# Fitting a nanobody to the helices of CueR

The surface this nanobody covers on CueR, a transcriptional regulator from Enterobacterales, is a stretch of helices joined by a short loop. Leucines and phenylalanines make much of it hydrophobic, with glutamates along one side.

The target sequence: MNISDVAKKTGLTSKAIRFYEEKGLVTPPLRSENGYRSYNQQHLDELTLLRQARQVGFNLEECRELIFLFNDPSPAQRRRETPDAGESRGN

The starting nanobody: QVQLQESGGGLVQAGGSLRLSCAASGNNIRNDLMGWYRQAPGKEREFVAAIISTGSTRYADSVKGRFTISRDNAKNTVYLQMNSLKPEDTAVYYCASLNRGYWGQGTQVTVSS

The two are predicted to dock like this:
């Protein structure tokens, strides 16, 4: 999924998506063989969460903490999720 | 998958209080952006309150100072404490995981004068 597709799906502009990447708010995209940004479902989930949090008024630092905890690999946080359970951040 | 079930709605006189509960099942919601929205008859659904994993909250201006959103991660449950209720608070209240797009079926709150 390229940046234009992600922008359409999240309602963010490509400029906003790059800004959030630059500020370290989201997992950096993968790179295709041609060097273009490549996004998967985890990136889409992070950007959707970020857009929703910004829309209700949370600031960038609150969003940074929110995204960090959303992706936290802690065993306690992951006990109820499995690869086969349809995890949107990797499932 | 997350399933959300609201409870605690009912009929209350103006000036009264209610506490809504939103029990989640199927997955934990500790790291979700959780929110309450409401919809009065013939109106669009409007934002009421939100809470994130750090405990930070946001409120609509119309409810600020009267409503409190909170979360109990051990019970996988989000609450909305509603104090000083007014007739204009009458609506169906919905709990949501905003980042996952899951919504409860709603609970009716009716405030009589």

Every structure and binding effect here is computed, and none is measured. Residues are numbered sequentially along each chain, without an antibody numbering scheme. Mutations are always in the nanobody, and each variant is compared with the parent sequence, the best design up to that point.

## CDR2 and the target's loop

What do Leu33Asp in CDR1 and Ile52Leu, Thr57Gly and Arg58Phe in CDR2 do together? They are predicted to weaken binding greatly, and no reliable pose emerges. In the parent, Leu33 packs against CueR's Gln52, Ala53 and Phe58, an awkward place for a charge. Binder Arg58 hydrogen-bonds to the target's Gly57 backbone and forms a salt bridge with its Glu62, and a phenylalanine side chain can do neither. Either loss could matter.

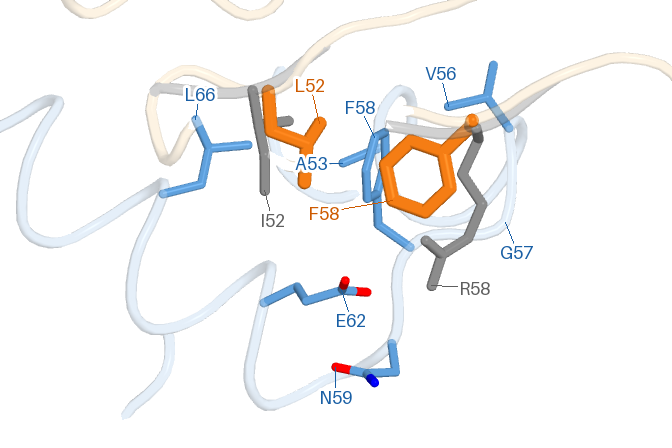
Arg58Phe and Ile52Leu laid onto the parent's pose near target Gly57, Phe58 and Glu62, with old side chains gray, new ones orange and target residues blue. The close-ups each come from a single predicted structure, whose polar contacts are dashed; the text goes by what most predictions agree on, which may be fewer bonds.

How does CDR2 take Ile52Asn, Thr54Asp, Ser56Thr and Arg58Lys? Predicted affinity decreases sharply, with no convincing pose. Lysine keeps the positive charge, but asparagine puts a polar group where Ile52 lay against target Phe58, Glu62 and Leu66. Aspartate also brings a like charge to where Thr54 touched CueR's Glu65, so there are several plausible causes.

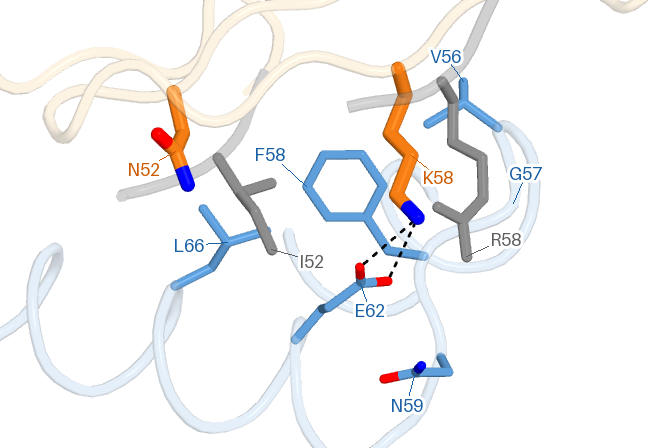
Arg58Lys and Ile52Asn beside target Phe58, Glu62 and Leu66.

## Along CDR1 and CDR2

Is there a place for an aromatic ring in CDR1, through Asp32Tyr? This variant is less likely to bind, by the model. Neither side chain holds a steady contact with CueR, and binder Arg100 even gains one with target Phe70, so the contacts leave the decline unexplained.

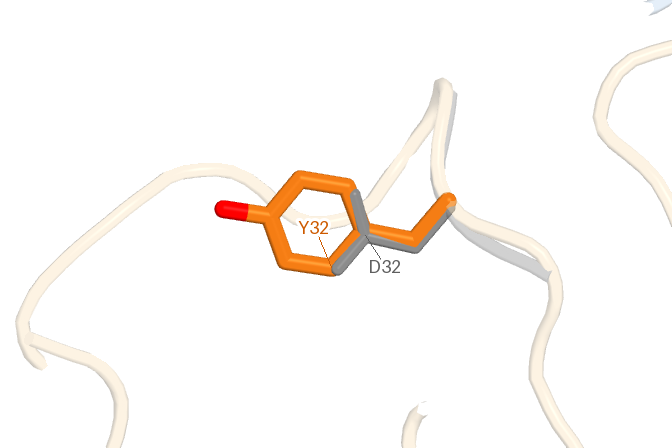
Asp32Tyr, with the parent laid onto the variant's pose and no target residue near enough to draw.

What about Ile52Leu alone? It is predicted to destabilize the complex. Both isomers pack against target Phe58, Glu62 and Leu66. Their different branching may alter the fit in this sequence, although the partners stay the same.

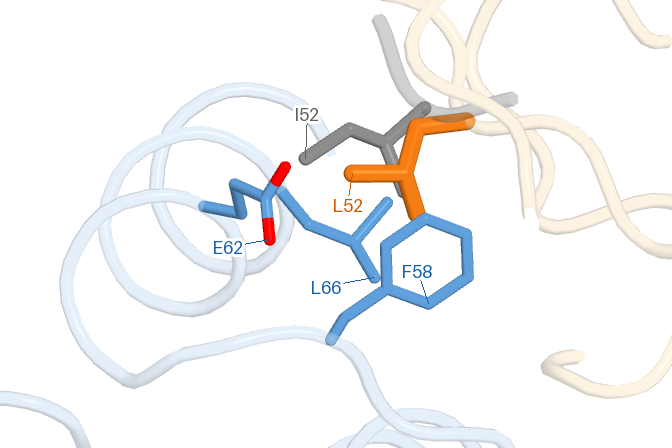
Ile52Leu against target Phe58, Glu62 and Leu66.

How does the more hydrophobic Thr57Ile fare in CDR2? Predicted affinity decreases. Threonine and isoleucine both only graze CueR's Phe58, so the added hydrophobic surface finds no new partner. The contacts offer no clear reason for the drop.

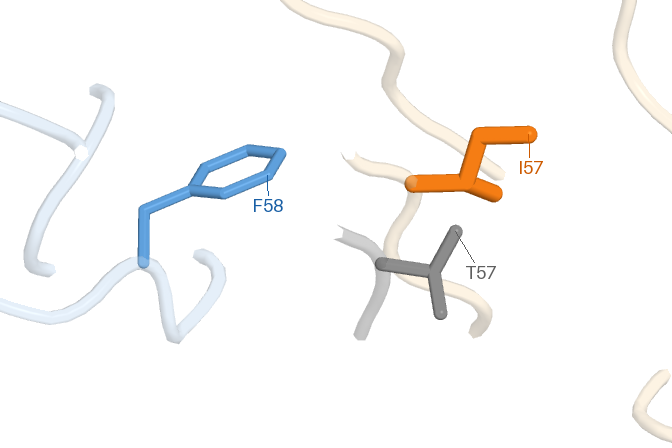
Thr57Ile near target Phe58.

What comes of Arg30Tyr and Asn31Lys in CDR1, Thr54Arg in CDR2 and Leu98Tyr in CDR3? Predicted affinity is essentially unchanged. Lys31 trades a hydrogen bond to the target's Leu69 backbone for packing there and a salt bridge to its Asp72. Arg54 pairs with target Glu65, and Tyr98 packs on target Gln52. But the pose shifts, separating binder Leu33 from that glutamine and binder Ser56 from target Phe58. Gains and losses may cancel, and the parent is kept.

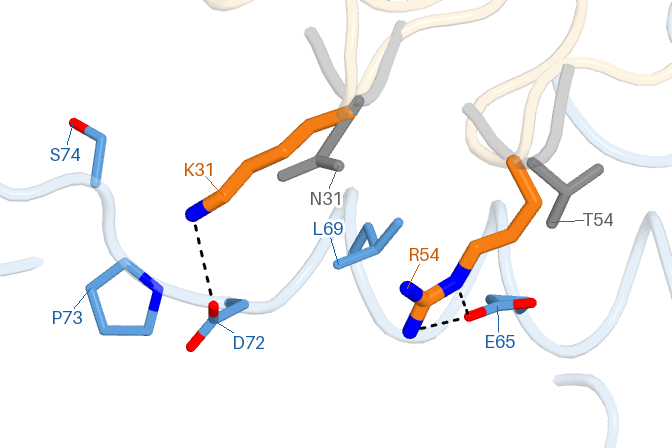
Asn31Lys and Thr54Arg near target Glu65, Leu69 and Asp72, with the parent laid onto the variant's pose.

Where do Asn28Leu, Leu33Gly, Ile51Val and Ser53Thr lead? To a variant far less likely to bind, by the model, and without a dependable pose. Glycine removes the side chain that covered target Gln52, Ala53 and Phe58. That is a likely cause, though binder Ser53, which rests on CueR's Leu69, changes too.

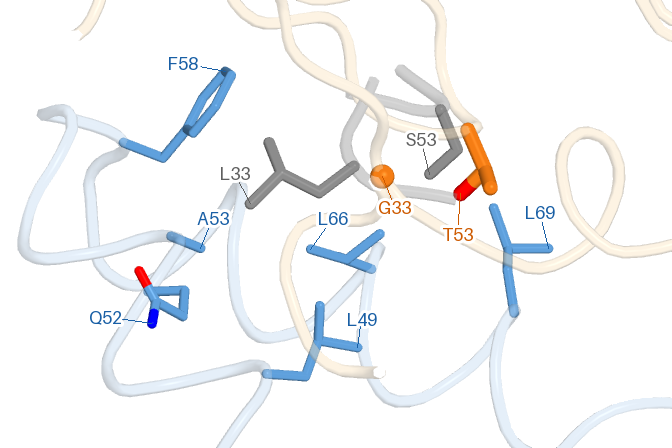
Leu33Gly and Ser53Thr near target Gln52, Ala53, Phe58 and Leu69.

What happens when Asn28Asp and Ile29Ser in CDR1 join Ile52Leu and Thr54Ser in CDR2? The set is predicted to strengthen binding, and it becomes the parent sequence. Binder positions 28 and 29 have no steady target contact before or after. Leu52 still meets target Phe58, Glu62 and Leu66, and Ser54 still meets target Glu65. Since Ile52Leu was unfavorable alone, the gain presumably depends on its companions, but these contacts do not show how.

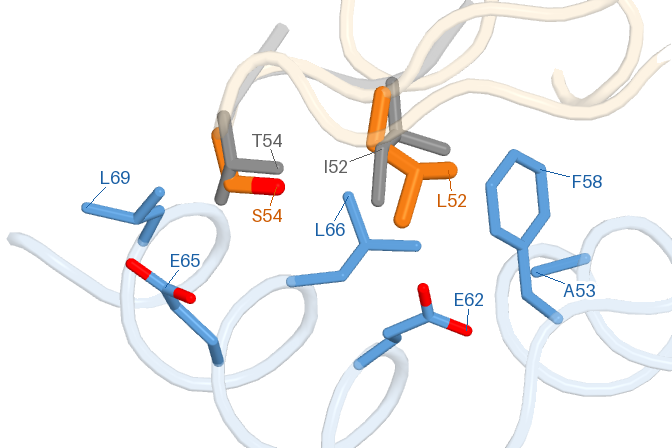
Ile52Leu and Thr54Ser beside target Phe58, Glu62, Glu65 and Leu66.

## The hydrophobic face from Leu49 to Phe70

How does CDR1 respond to Asp28Leu, Arg30Gln, Asp32Trp and Leu33Asp? They are predicted to destabilize the complex severely, leaving its pose uncertain. In the new parent, Asp32 packs against target Leu49 and Phe70, and Leu33 against target Leu49, Gln52 and Ala53. Tryptophan may crowd the first site, while aspartate would bury a charge in the second.

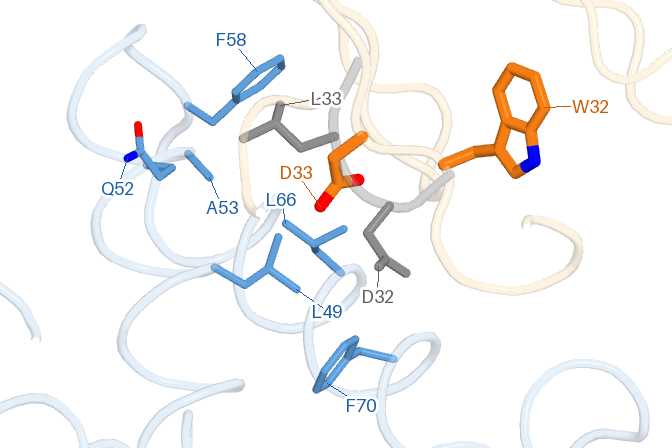
Leu33Asp and Asp32Trp laid onto the parent's pose near target Leu49, Ala53 and Phe70.

And if Arg30Lys and Leu52Glu accompany Asn99Arg and Arg100Trp in CDR3? Predicted affinity decreases steeply, and the model cannot place the nanobody reliably. Glutamate would sit among CueR's Phe58, Leu66 and negatively charged Glu62, a poor chemical match. A long, charged arginine also replaces Asn99, which packed on target Leu49.

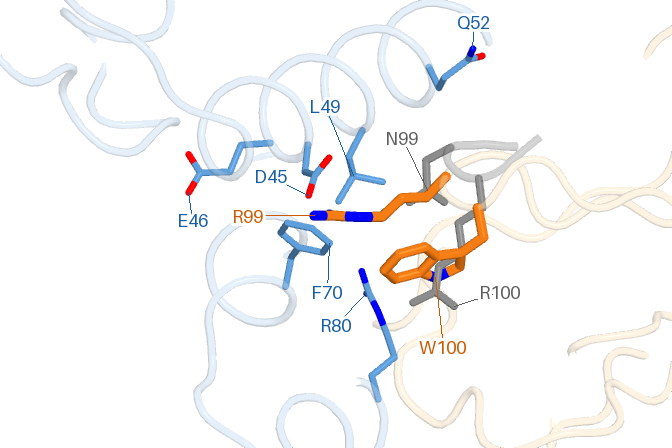
Asn99Arg and Arg100Trp laid onto the parent's pose near target Leu49, Gln52 and Phe70.

What is the effect of Asp28Ser, Leu52His, Arg58Gln and Leu98Phe? Binding is predicted to weaken greatly, with no trustworthy pose. Histidine brings a polar ring to Leu52's largely hydrophobic site. Glutamine can donate hydrogen bonds, but it lacks the charge that paired binder Arg58 with target Glu62. Both changes may contribute.

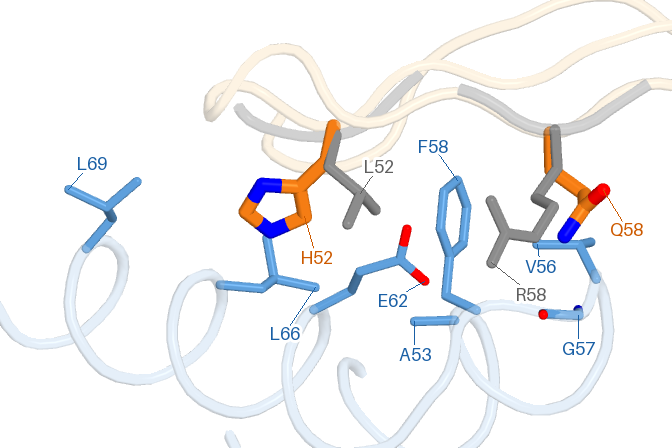
Leu52His and Arg58Gln laid onto the parent's pose near target Gly57, Phe58, Glu62 and Leu66.

How do Asn27Tyr, Leu33Thr, Leu52Ile and Arg100Phe work out? The variant is much less likely to bind, by the model, and its pose is unresolved. The aromatics replace residues without steady target contacts, and isoleucine has already fitted position 52. Suspicion therefore falls on threonine, shorter and more polar than the Leu33 that covered target Leu49 and Ala53, though it is not tested alone.

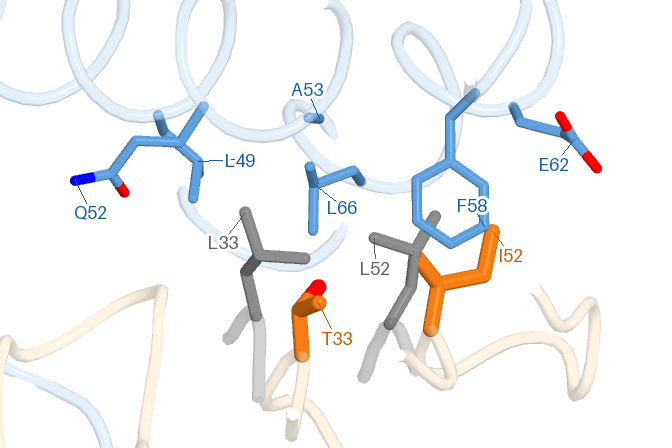
Leu52Ile and Leu33Thr near target Leu49, Ala53, Phe58 and Leu66.

What follows from Asp28Asn, Ala50Tyr, Thr57Glu and Arg58Asn? A large decrease in predicted affinity, with no credible pose. The small Ala50 of CDR2 lies directly against CueR's Phe58, where tyrosine may not fit. Asparagine is also neutral and much shorter than binder Arg58, so it cannot recreate the salt bridge to target Glu62.

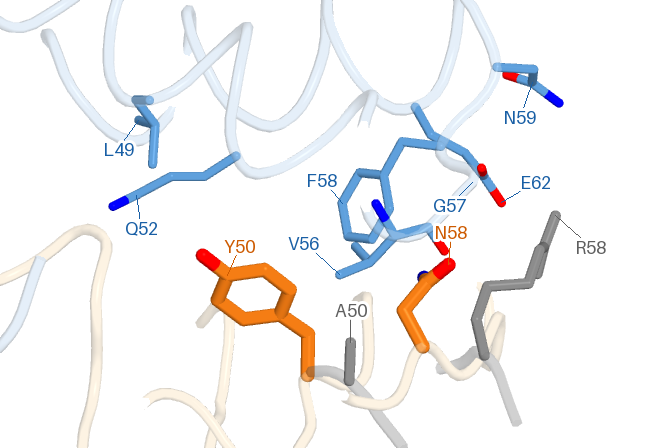
Arg58Asn and Ala50Tyr near target Val56, Gly57, Phe58 and Glu62.

## Around Leu66 and its neighbors

What does a longer side chain do in CDR2, with Ser53Arg? It is predicted to weaken binding. Serine only brushes target Leu66 and Leu69, whereas arginine forms a hydrogen bond to the Leu69 backbone. The pose shifts as well, which suggests that accommodating arginine costs more than the bond returns.

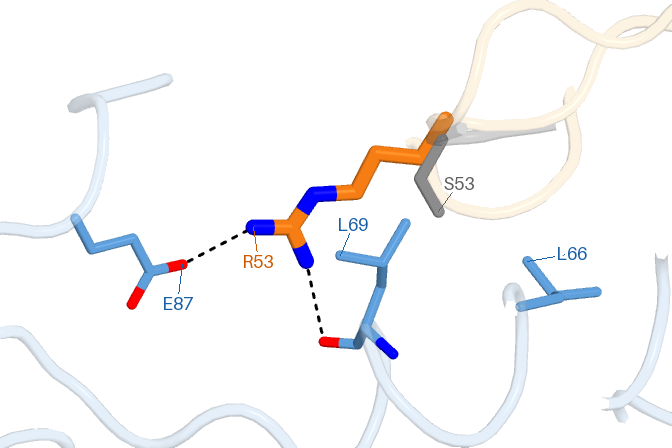
Ser53Arg near target Leu66, Leu69 and Glu87.

Can another hydrophobic residue stand in at position 52, as in Leu52Met? This mutation is predicted to destabilize the complex substantially. Methionine touches the same target residues, Phe58, Glu62 and Leu66. Binder Leu33 gains contact with that phenylalanine, but binder Ser56 loses both it and the glutamate. The longer, unbranched chain may disturb the packing around it.

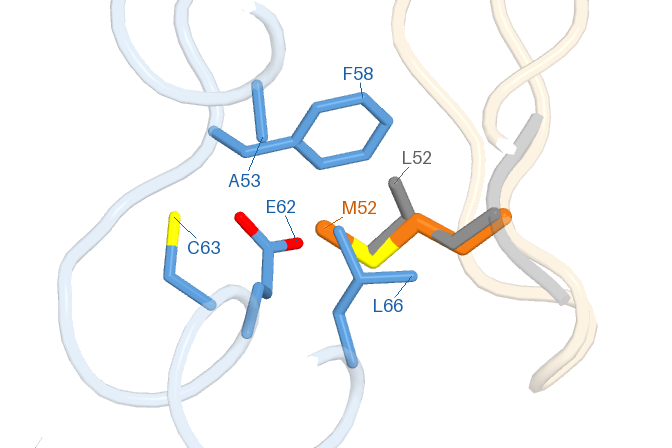
Leu52Met among target Phe58, Glu62 and Leu66, with the parent laid onto the variant's pose.

What does Asn31Leu do in CDR1? Predicted affinity increases, and this variant becomes the parent sequence. Asn31 no longer has the hydrogen bond it made in the starting design, and leucine makes no steady target contact either. Neighboring Arg30 now hydrogen-bonds to the backbone of CueR's Phe70, which it earlier only grazed. An indirect effect on the loop is possible but unproven.

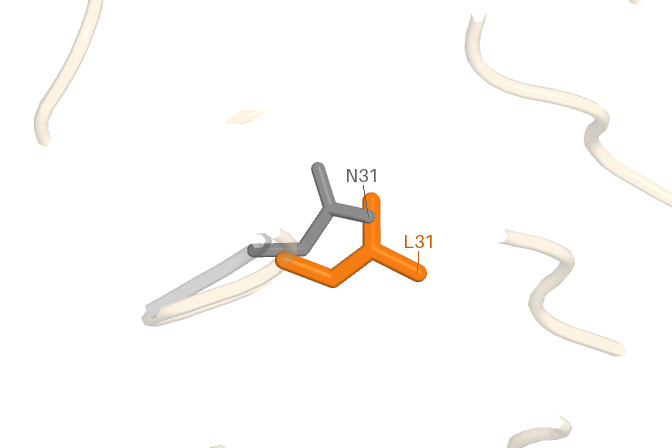
Asn31Leu, with the parent laid onto the variant's pose and no target residue close enough to show.

How does CDR2 fare with Leu52Val, Ser53Asp, Ser56Ala and Arg58Val? The nanobody is far less likely to bind, by the model, and finds no dependable pose. Binder positions 52, 56 and 58 all pack on target Phe58, and all shrink, probably leaving the ring less well covered. Valine also cannot supply arginine's hydrogen bond or salt bridge.

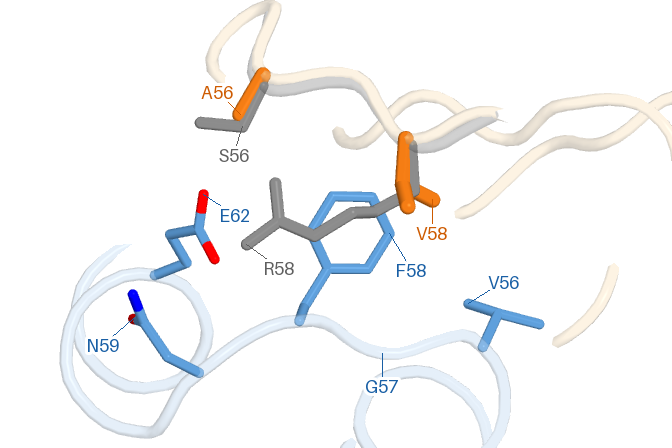
Arg58Val and Ser56Ala laid onto the parent's pose near target Gly57, Phe58 and Glu62.

What about Arg30Met and Leu98Lys, with the reversions Leu52Ile and Ser54Thr? Predicted affinity holds roughly level, so the parent stays. The restored CDR2 residues keep the same partners, while methionine gives up the hydrogen bond to target Phe70. In a shifted pose, Lys98 packs on target Gln52, and binder Asn99 gains target Thr48 and Gln52. These CDR3 contacts may offset the loss.

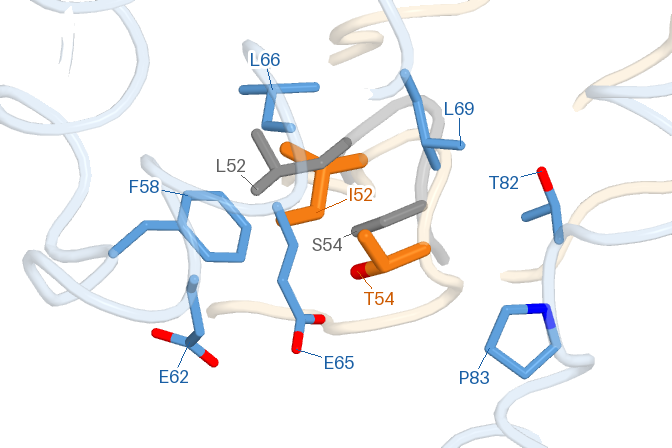
Leu52Ile and Ser54Thr beside target Phe58, Glu62, Glu65 and Leu66.

What results from Asp32Glu, Ala50Thr, Ile51Tyr and Asn99Asp? They are predicted to weaken binding drastically, and no clear pose remains. Binder Asp32 and Asn99 both touch CueR's Leu49, so lengthening one and charging the other may crowd negative charge against a hydrophobic surface. Threonine and tyrosine also add bulk near target Phe58.

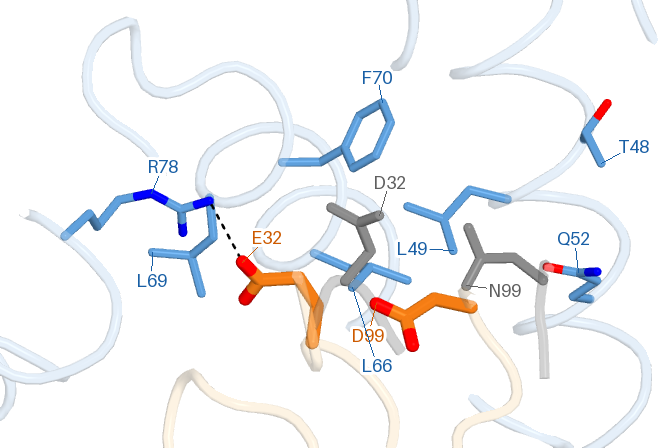
Asp32Glu and Asn99Asp near target Leu49, Gln52 and Phe70.

## What CueR asks of a binder

The best design carries Asn28Asp, Ile29Ser, Asn31Leu, Ile52Leu and Thr54Ser. It is far more likely to bind than the starting nanobody, by the model, and its interface is predicted with confidence.

Its sequence: QVQLQESGGGLVQAGGSLRLSCAASGNDSRLDLMGWYRQAPGKEREFVAAILSSGSTRYADSVKGRFTISRDNAKNTVYLQMNSLKPEDTAVYYCASLNRGYWGQGTQVTVSS

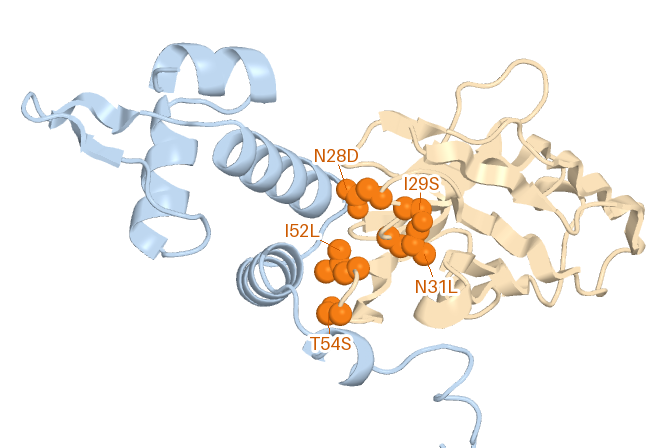
The final complex, with CueR pale blue, the nanobody pale orange and side chains that differ from the start as orange spheres.

The predictions favor close packing around the target's Phe58. The binder provides it with a small Ala50 and Ser56, a branched leucine or isoleucine at 52, and Arg58, which also engages the target's Gly57 backbone and Glu62. Nearby, binder Leu33 covers target Leu49, Gln52 and Ala53, and framework Phe47 rests on target Val56. Every variant replacing Leu33 or Arg58 does far worse, so both look worth keeping, although neither is mutated alone.

Toward the edges, the favored design has Asp32 and Asn99 against target Leu49, Arg30 bonded to the target's Phe70 backbone, a small Ser54 beside target Glu65, and leucine at 31, whose benefit seems indirect.

The predictions argue against polar or charged residues at binder positions 33 and 52, and probably against extra bulk at 50. Tyrosine at 32, methionine at 52, arginine at 53 and isoleucine at 57 are each unfavorable alone. On this surface, new hydrogen bonds and salt bridges bring no predicted gain in the variants where they come with a shifted pose.